# Designing a nanobody against an RNA-binding protein

The target is an RNA-binding protein, possibly a single domain of it: MTERVLQVAVEQQYFHAMLSGEKTEEYREANQYWTRRLDGREFDKVVITLGYPSKTDMKRRLEMPFTGISRKTIRHPHFGEKDLEVFAINIAPREQWTHDPALTHKKA

The starting nanobody, numbered sequentially along its chain, is: EVQLVESGGGVVQPGGSLRLSCVASRISVSKIDLAWYRQTPGNQRDWLATIYSSGEIEYADSVKGRFTVSRDNAKNTVYLQMNSLRPEDTALYYCRDQEMEYWGQGTLVTVSS

Backbone model:
Amino acid sequence: MTERVLQVAVEQQYFHAMLSGEKTEEYREANQYWTRRLDGREFDKVVITLGYPSKTDMKRRLEMPFTGISRKTIRHPHFGEKDLEVFAINIAPREQWTHDPALTHKKA
Amino acid sequence: EVQLVESGGGVVQPGGSLRLSCVASRISVSKIDLAWYRQTPGNQRDWLATIYSSGEIEYADSVKGRFTVSRDNAKNTVYLQMNSLRPEDTALYYCRDQEMEYWGQGTLVTVSS
Repeated sequence: MTERVLQVAVEQQYFHAMLSGEKTEEYREANQYWTRRLDGREFDKVVITLGYPSKTDMKRRLEMPFTGISRKTIRHPHFGEKDLEVFAINIAPREQWTHDPALTHKKA
Repeated sequence: EVQLVESGGGVVQPGGSLRLSCVASRISVSKIDLAWYRQTPGNQRDWLATIYSSGEIEYADSVKGRFTVSRDNAKNTVYLQMNSLRPEDTALYYCRDQEMEYWGQGTLVTVSS
């Protein structure tokens, strides 16, 4: 049975905020694309990439167990204060990661 | 930084055709899930079509049969071929990487006599 992987790409500031522990959730707008990928779906693993690295570039990916997605409504202060529905993908605590780019077999 | 630039908009008569282009830089269009949207004043952006990195294409019911997406990897470009255009197709058209949260400037299509 193939492992169910949720892989998402993020920009550098969000990738680094996950590494530092400041960012514990990754938001995605609940549009048709993300609803198709996320709504009612279950996963085994989350993979976060910094942009679109090659598959061998292990410094630009995080791997962790899937620990949940929730729905939230957030406000947009710059666009007429309309509510925006999002999926919030849990970023597991760093000690649970199955791949951590800062902790290599060389010297971690 | 990845950048997508829309072009090819213009003024056409009802029943006419236009082909829009979405040119990517710093990433191959074959590696992203790319979608076309359109927006009229005072409304949210409407999804029109997605071309997945696999080459699979999905269309909104409202444009199925009139609009066709294609991809030219050599030119790093995705096209939206629009046929049988109607006044209600008048809008600002965008292409967007479905994984990223930015929007380009769009390209304006006006369908009127």

All structures and binding outcomes here are computed predictions, not measurements.

## CDR1 and the target's tyrosines

In the binder's CDR1, Ile32 rests against target Tyr52, while Asp33 lies on target Tyr33 and hydrogen-bonds to it. Do I32L and D33E together leave the target bound more firmly than the starting design does? No, predicted binding is far weaker, and the starting design remains the current lead. The mutant has no reliable pose to inspect, and the loss cannot be assigned to either mutation alone.

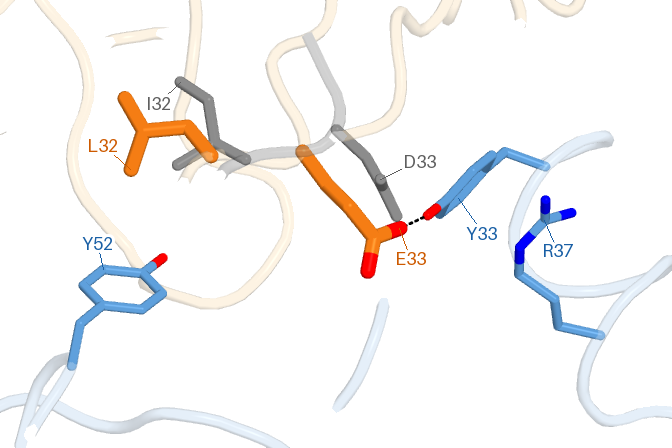
Mutations I32L and D33E beside target Tyr33, Arg37 and Tyr52, with old side chains in gray, new ones in orange and target residues in blue. Throughout, dashed lines are the polar contacts of just the one model drawn; some don't hold up in repeat predictions, and the text doesn't count them.

## The middle of CDR3

The binder's Glu99 forms salt bridges with target Arg28 and Arg37, makes backbone hydrogen bonds with Ala9 and Arg28, and leans on Trp34. Does E99R help or harm binding? It is predicted to harm it badly, and no dependable complex emerges. A positive side chain between two target arginines probably turns attraction into repulsion.

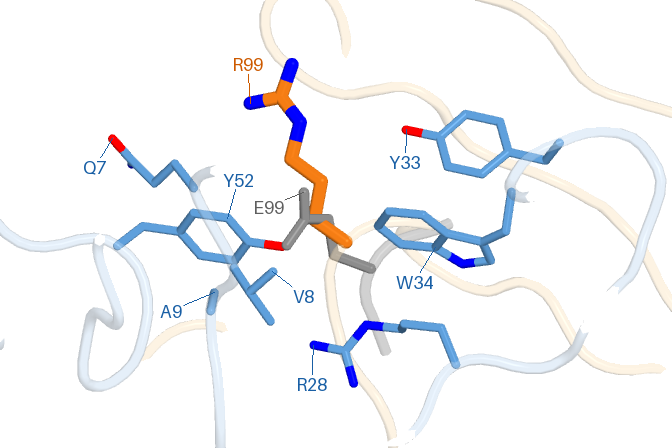
E99R with target Ala9, Arg28 and Trp34.

E99D keeps the charge that pairs with those arginines but shortens the side chain by one carbon. Is it true that this mutant and the current lead bind about equally? No, the mutant is predicted to bind far worse. Asp99 keeps both backbone hydrogen bonds and the bridge to target Arg28, but loses the bridge to Arg37. Shorter reach may matter in this setting, though the contacts hardly explain so large a drop.

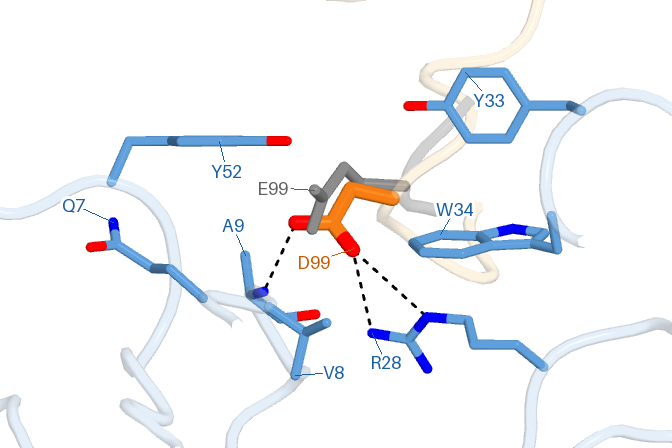
E99D with target Val8, Ala9, Arg28 and Trp34.

The binder's Arg96 only grazes target Glu29 and Asn31, whereas Glu99 is held by salt bridges and hydrogen bonds. Does pairing R96D with E99M give a firmer hold? No, the predicted hold is much weaker, and the binder docks differently. Asp96 finds no lasting partner, and Met99 lies against target Ala9, Val10, Glu11 and Tyr52. Losing the polar anchor at 99 is a plausible cause, but both mutations may contribute.

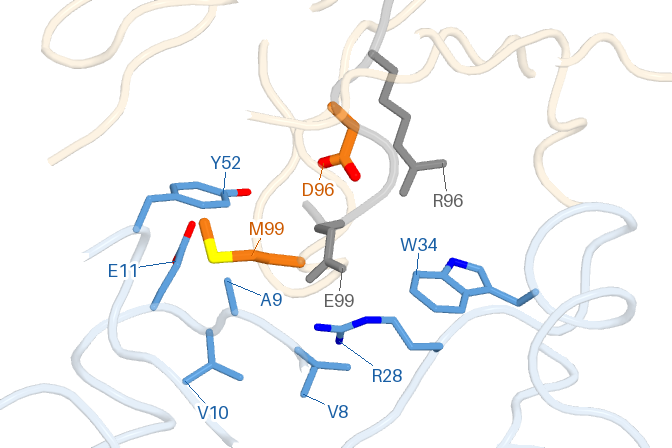
R96D and E99M with target Ala9, Val10, Glu11, Arg28 and Tyr52.

The binder's Gln98 sits against target Tyr33 and makes a backbone hydrogen bond with Trp34. Does Q98E help or harm? It helps predicted binding, and this mutant becomes the current lead. Glu98 stays on Tyr33 without the hydrogen bond. Nearby, binder Asp97, Glu99 and Met100 gain packing against target Tyr52, Ala9 and Val10 respectively, although Glu99 gives up its bridge to Arg28. The benefit may come from the loop settling differently, since Glu98 forms no salt bridge itself.

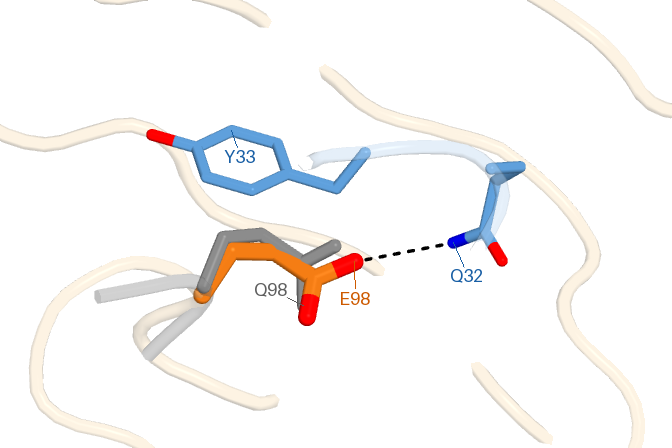
Q98E with target Gln32 and Tyr33.

## CDR2 and CDR1 along the target's helix

The binder has its own Tyr52, in CDR2, which lies against target Tyr33 and Arg36 and hydrogen-bonds to that arginine. Would a Y52L mutant bind about as well as the current lead? Yes, the two are predicted to be about equal, and the lead keeps its tyrosine. Leu52 merely brushes target Tyr33 and Arg37. Binder Glu99 loses its bridge to Arg37, while Arg96 and Glu101 gain contacts with target Glu29, which may compensate.

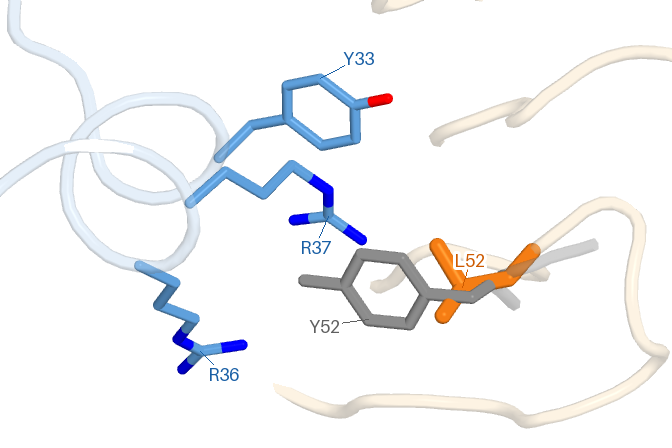
Binder mutation Y52L with target Tyr33, Arg36 and Arg37.

The binder's Asp33 still touches and hydrogen-bonds to target Tyr33. Does D33W tighten the grip? No, predicted binding falls sharply, with no trustworthy pose. Tryptophan could in principle stack on a tyrosine, but here it probably needs too much room, and it removes the small acidic group that made the hydrogen bond.

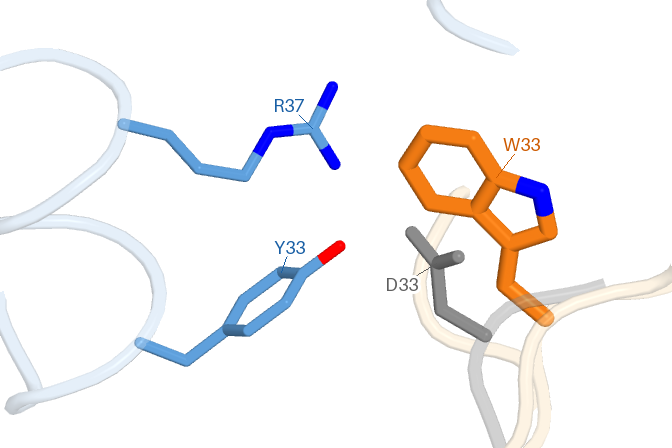
D33W with target Tyr33 and Arg37.

## Loop contacts around target Tyr52 and Trp34

In CDR1, Ile27 touches target Tyr52. In CDR3, Glu99 now lies against target Val8, Ala9 and Trp34, bridges to Arg37 and keeps its backbone hydrogen bonds. Do I27L and E99Y together help or harm? They are predicted to do great harm, and the binder finds no convincing placement. A bulky neutral ring seems ill suited to the acid's site, but the effect of I27L cannot be separated out.

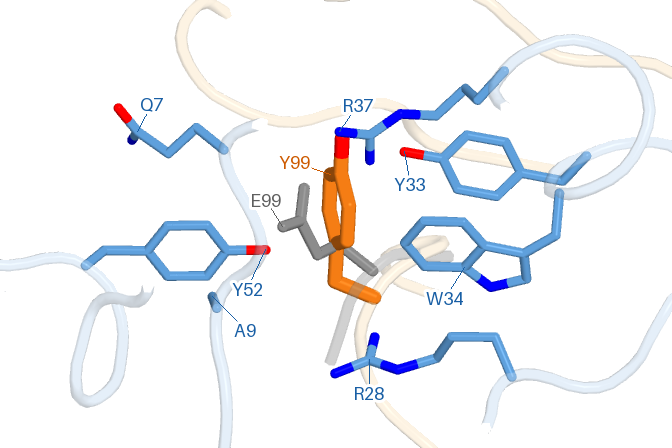
E99Y, laid onto the earlier design's pose, with target Ala9, Arg28, Trp34 and Arg37.

Glu99's neighbours Val8, Ala9 and Trp34 on the target are hydrophobic. Does E99L, a hydrophobic replacement, then bind about as well as the current lead? No, it is predicted to bind far worse, and its pose is uncertain. Leucine offers nothing to the target's arginines, and nonpolar packing apparently cannot make up for that.

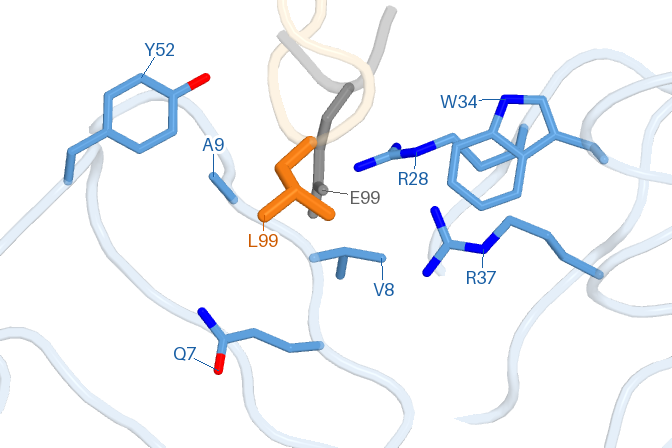
E99L with target Val8, Ala9, Arg28, Trp34 and Arg37.

The binder's Ile32 presses against target Tyr52. Does the polar substitution I32N hold the target more firmly? No, the computed binding is much weaker. Asn32 scarcely reaches the ring, which suggests that this contact needs a nonpolar side chain.

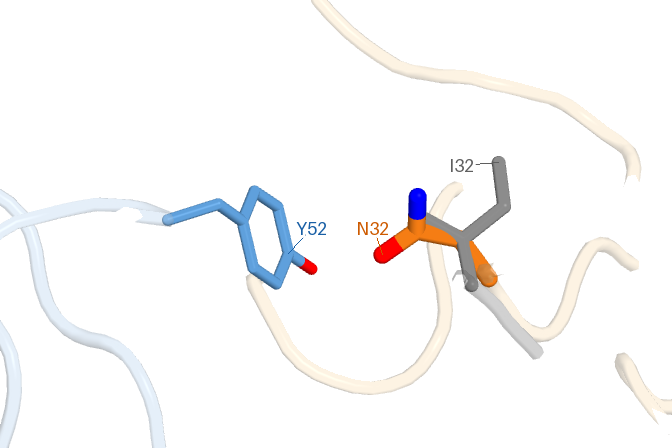
I32N with target Tyr52.

Met100 in CDR3 nestles among target Ala9, Val10, Glu11, Gly51 and Tyr52. Does M100Y help or harm? The prediction is substantial harm. Tyr100 adds a hydrogen bond to the backbone of Gly51 but no longer packs against Val10. Binder Glu99 also loses its packing on Ala9, and binder Tyr52 its packing on Arg36. Flexible methionine probably fits this patch in a way that a rigid ring cannot.

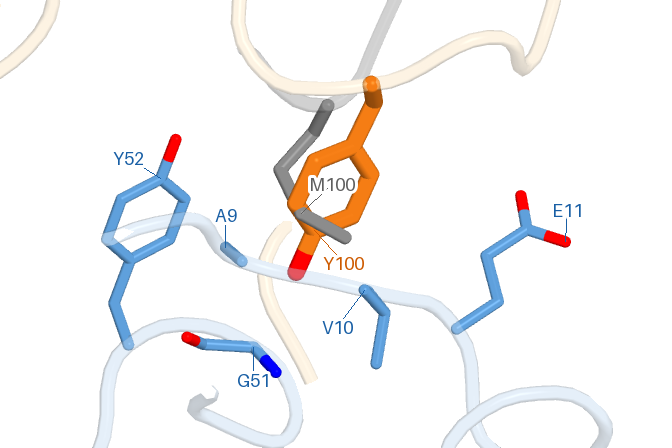
M100Y with target Ala9, Val10, Glu11, Gly51 and Tyr52.

## The target's arginines and their surroundings

Binder Asp33 hydrogen-bonds to target Tyr33, and binder Tyr52 to target Arg36. Is a mutant with both D33R and Y52R about equal to the current lead? No, it is predicted to be far worse. Arg33 keeps the contacts with Tyr33, but both new arginines sit close to target Arg37. The pose shifts, and binder Glu56 loses its salt bridge to Arg36. Repulsion is the likely cause, though each mutation's share is unknown.

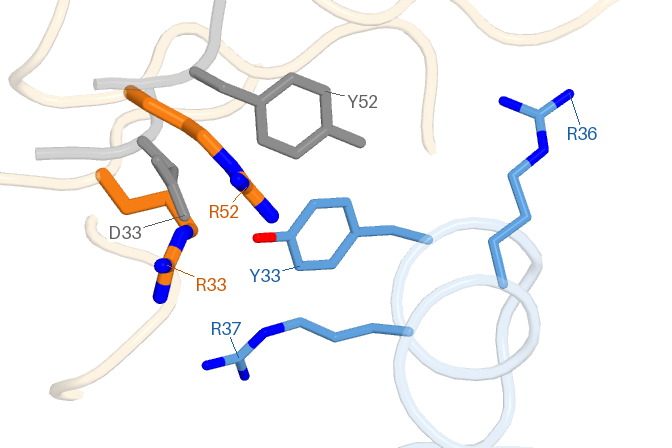
Binder mutations D33R and Y52R with target Tyr33, Arg36 and Arg37.

Glu99 bridges to target Arg37 and bonds to the backbone at Ala9 and Arg28. Does the smaller, polar side chain of E99T give firmer binding? No, predicted binding is weaker. Thr99 keeps the backbone bond with Arg28 and adds a hydrogen bond to target Tyr33, but loses the Ala9 bond and the salt bridge. Binder Glu56 also parts from Arg36. A hydroxyl seems to do only part of the acid's job.

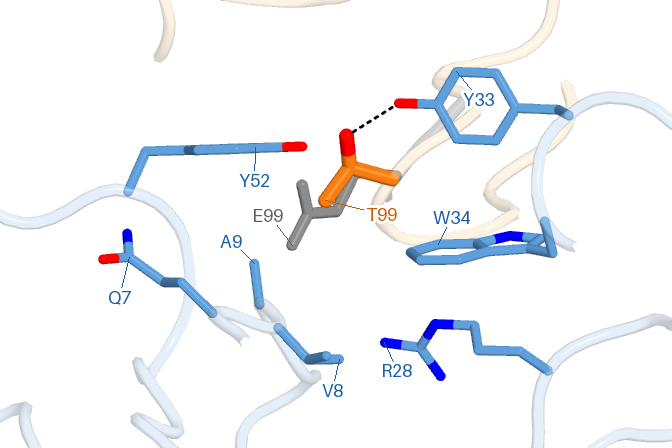
E99T with target Ala9, Arg28, Tyr33 and Trp34.

Besides its polar contacts, Glu99 lies against the ring of target Trp34. Does the aromatic substitution E99F help or harm? It is predicted to harm binding severely, leaving no credible pose. Phenylalanine is bulky and uncharged, so it probably cannot replace the pairing with arginine.

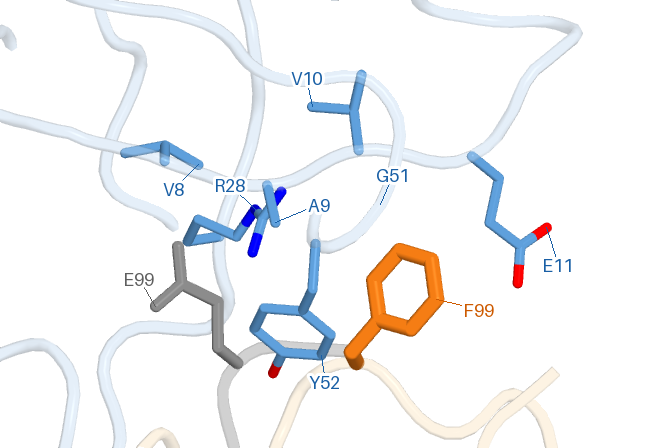
E99F, laid onto the earlier design's pose, with target Val8, Ala9, Arg28 and Tyr52.

## CDR1 packing and the end of CDR3

The binder's Ile32 still rests on target Tyr52. With Asp33 left in place, does I32L bind about the same as the current lead? No, it is predicted to bind better, and it becomes the current lead, carrying Q98E with it. Leu32 keeps the contact with the ring. Binder Arg96 and Glu101 engage target Glu29 and Glu99 hydrogen-bonds to target Tyr33, while Asp97 loses its packing on target Tyr52. Leucine's different branching may let the loops seat better. This casts suspicion on D33E in the first mutant, although that design also lacked Q98E.

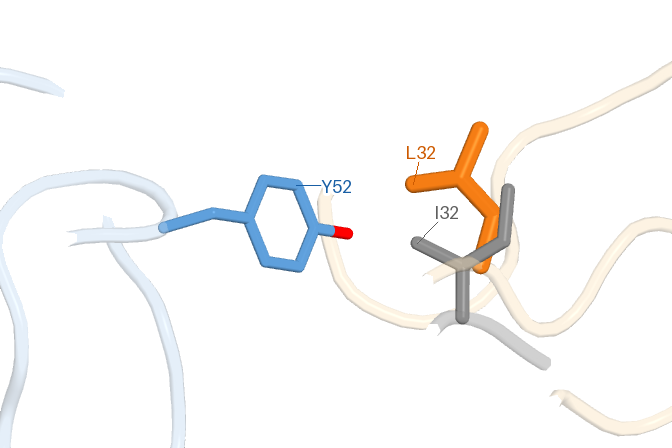
I32L with target Tyr52.

Glu99 now bridges to target Arg37, hydrogen-bonds to Tyr33 and keeps its backbone bonds, while the binder's Tyr102 touches and hydrogen-bonds to target Glu11. Do E99D and Y102K together bind more firmly than the current lead? Yes, predicted binding is firmer, and both mutations are carried forward. Lys102 forms a salt bridge with Glu11, and Asp99 bridges to both Arg28 and Arg37 while retaining the backbone bonds. Better charge pairing is a likely reason, but neither mutation can take the credit alone. E99D fared very poorly in the starting design, so its value appears to depend on the surrounding residues.

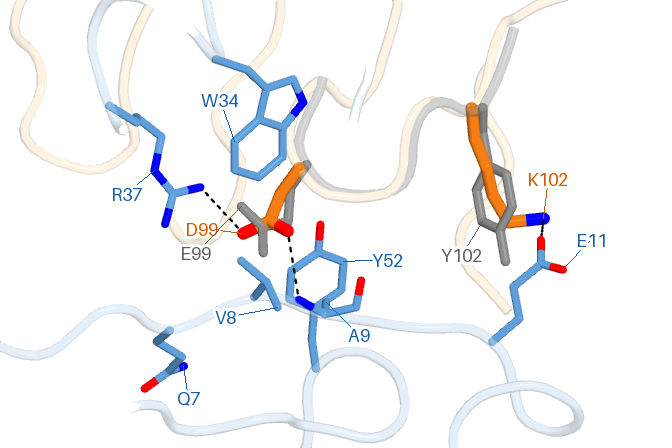
E99D and Y102K with target Ala9, Glu11, Trp34 and Arg37.

Asp99 now pairs with both of those arginines and touches target Val8 and Trp34. Does D99L help or harm in this setting? It harms predicted binding, so the aspartate stays. Leu99 fits against target Ala9, Trp34 and Tyr52 but makes none of the salt bridges or hydrogen bonds. Again, packing seems a poor substitute for charge.

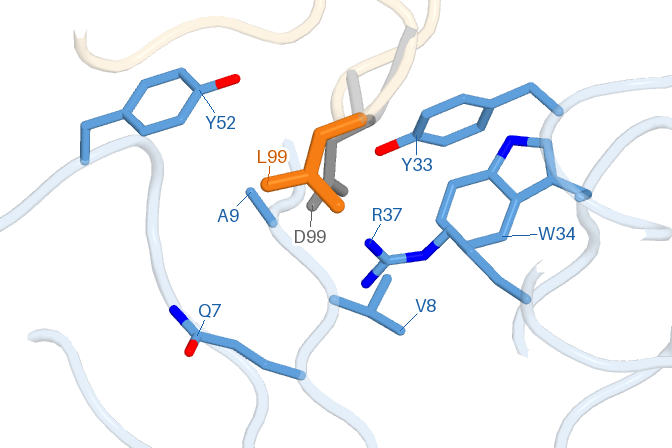
D99L with target Val8, Ala9, Trp34 and Arg37.

The binder's Glu98 lies on target Tyr33 and now hydrogen-bonds to Gln32. Does E98Q, which restores the original residue, bind about as well as the current lead? Yes, the predictions are about equal, and the lead keeps Glu98. Gln98 stays on Tyr33 without the hydrogen bond. The earlier advantage of glutamate therefore seems to depend on the rest of the design.

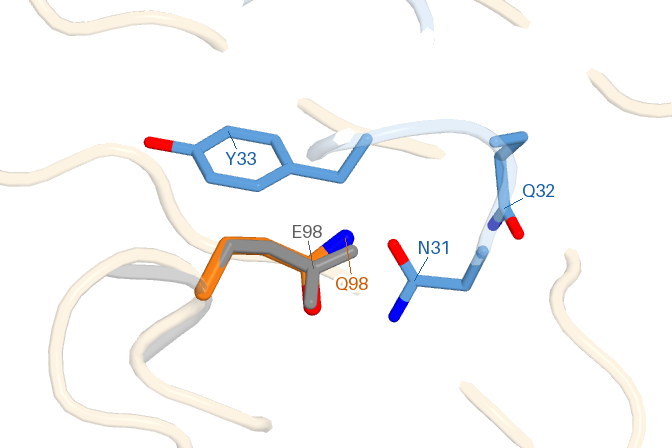
E98Q with target Asn31, Gln32 and Tyr33.

## The whole interface

The best design overall carries I32L, Q98E, E99D and Y102K. It is predicted to bind far better than the starting nanobody, and its interface is modelled with confidence.

Its sequence is: EVQLVESGGGVVQPGGSLRLSCVASRISVSKLDLAWYRQTPGNQRDWLATIYSSGEIEYADSVKGRFTVSRDNAKNTVYLQMNSLRPEDTALYYCRDEDMEKWGQGTLVTVSS

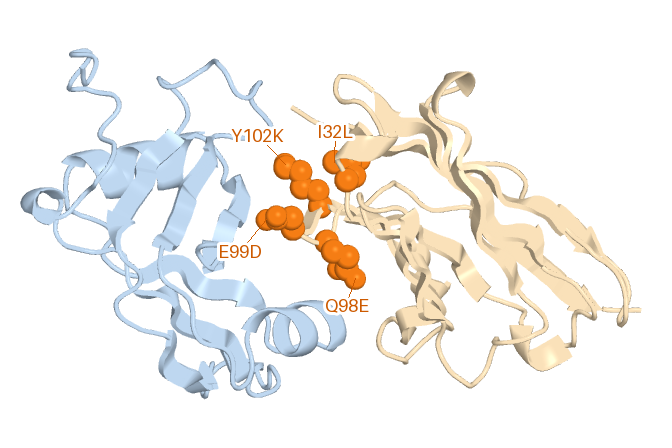
The final complex, with the target in pale blue, the binder in pale orange and the side chains that differ from the start as orange spheres.

Above all, the predictions favor an acid at binder position 99, close to target Arg28 and Arg37 and bonded to the backbone at Ala9. Whether aspartate or glutamate serves depends on the surrounding residues. Every neutral or positive replacement tried there lowers predicted binding.

Around that anchor, they favor nonpolar side chains against target Tyr52: leucine at binder position 32, and flexible methionine at 100, which also covers Ala9 and Val10. Aspartate at 33 suits target Tyr33. In the best model, binder Glu56 and Glu58 pair with target Arg36, Arg96 with Glu29, and Lys102 with Glu11, although none of these pairings is tested alone. Positions 52 and 98 are more forgiving, accepting tyrosine or leucine at the former and glutamate or glutamine at the latter.

The predictions argue against positive charge near the target's Arg28, Arg36 and Arg37, against a small polar residue such as asparagine at binder position 32, and against bulky rings at 33, 99 and 100.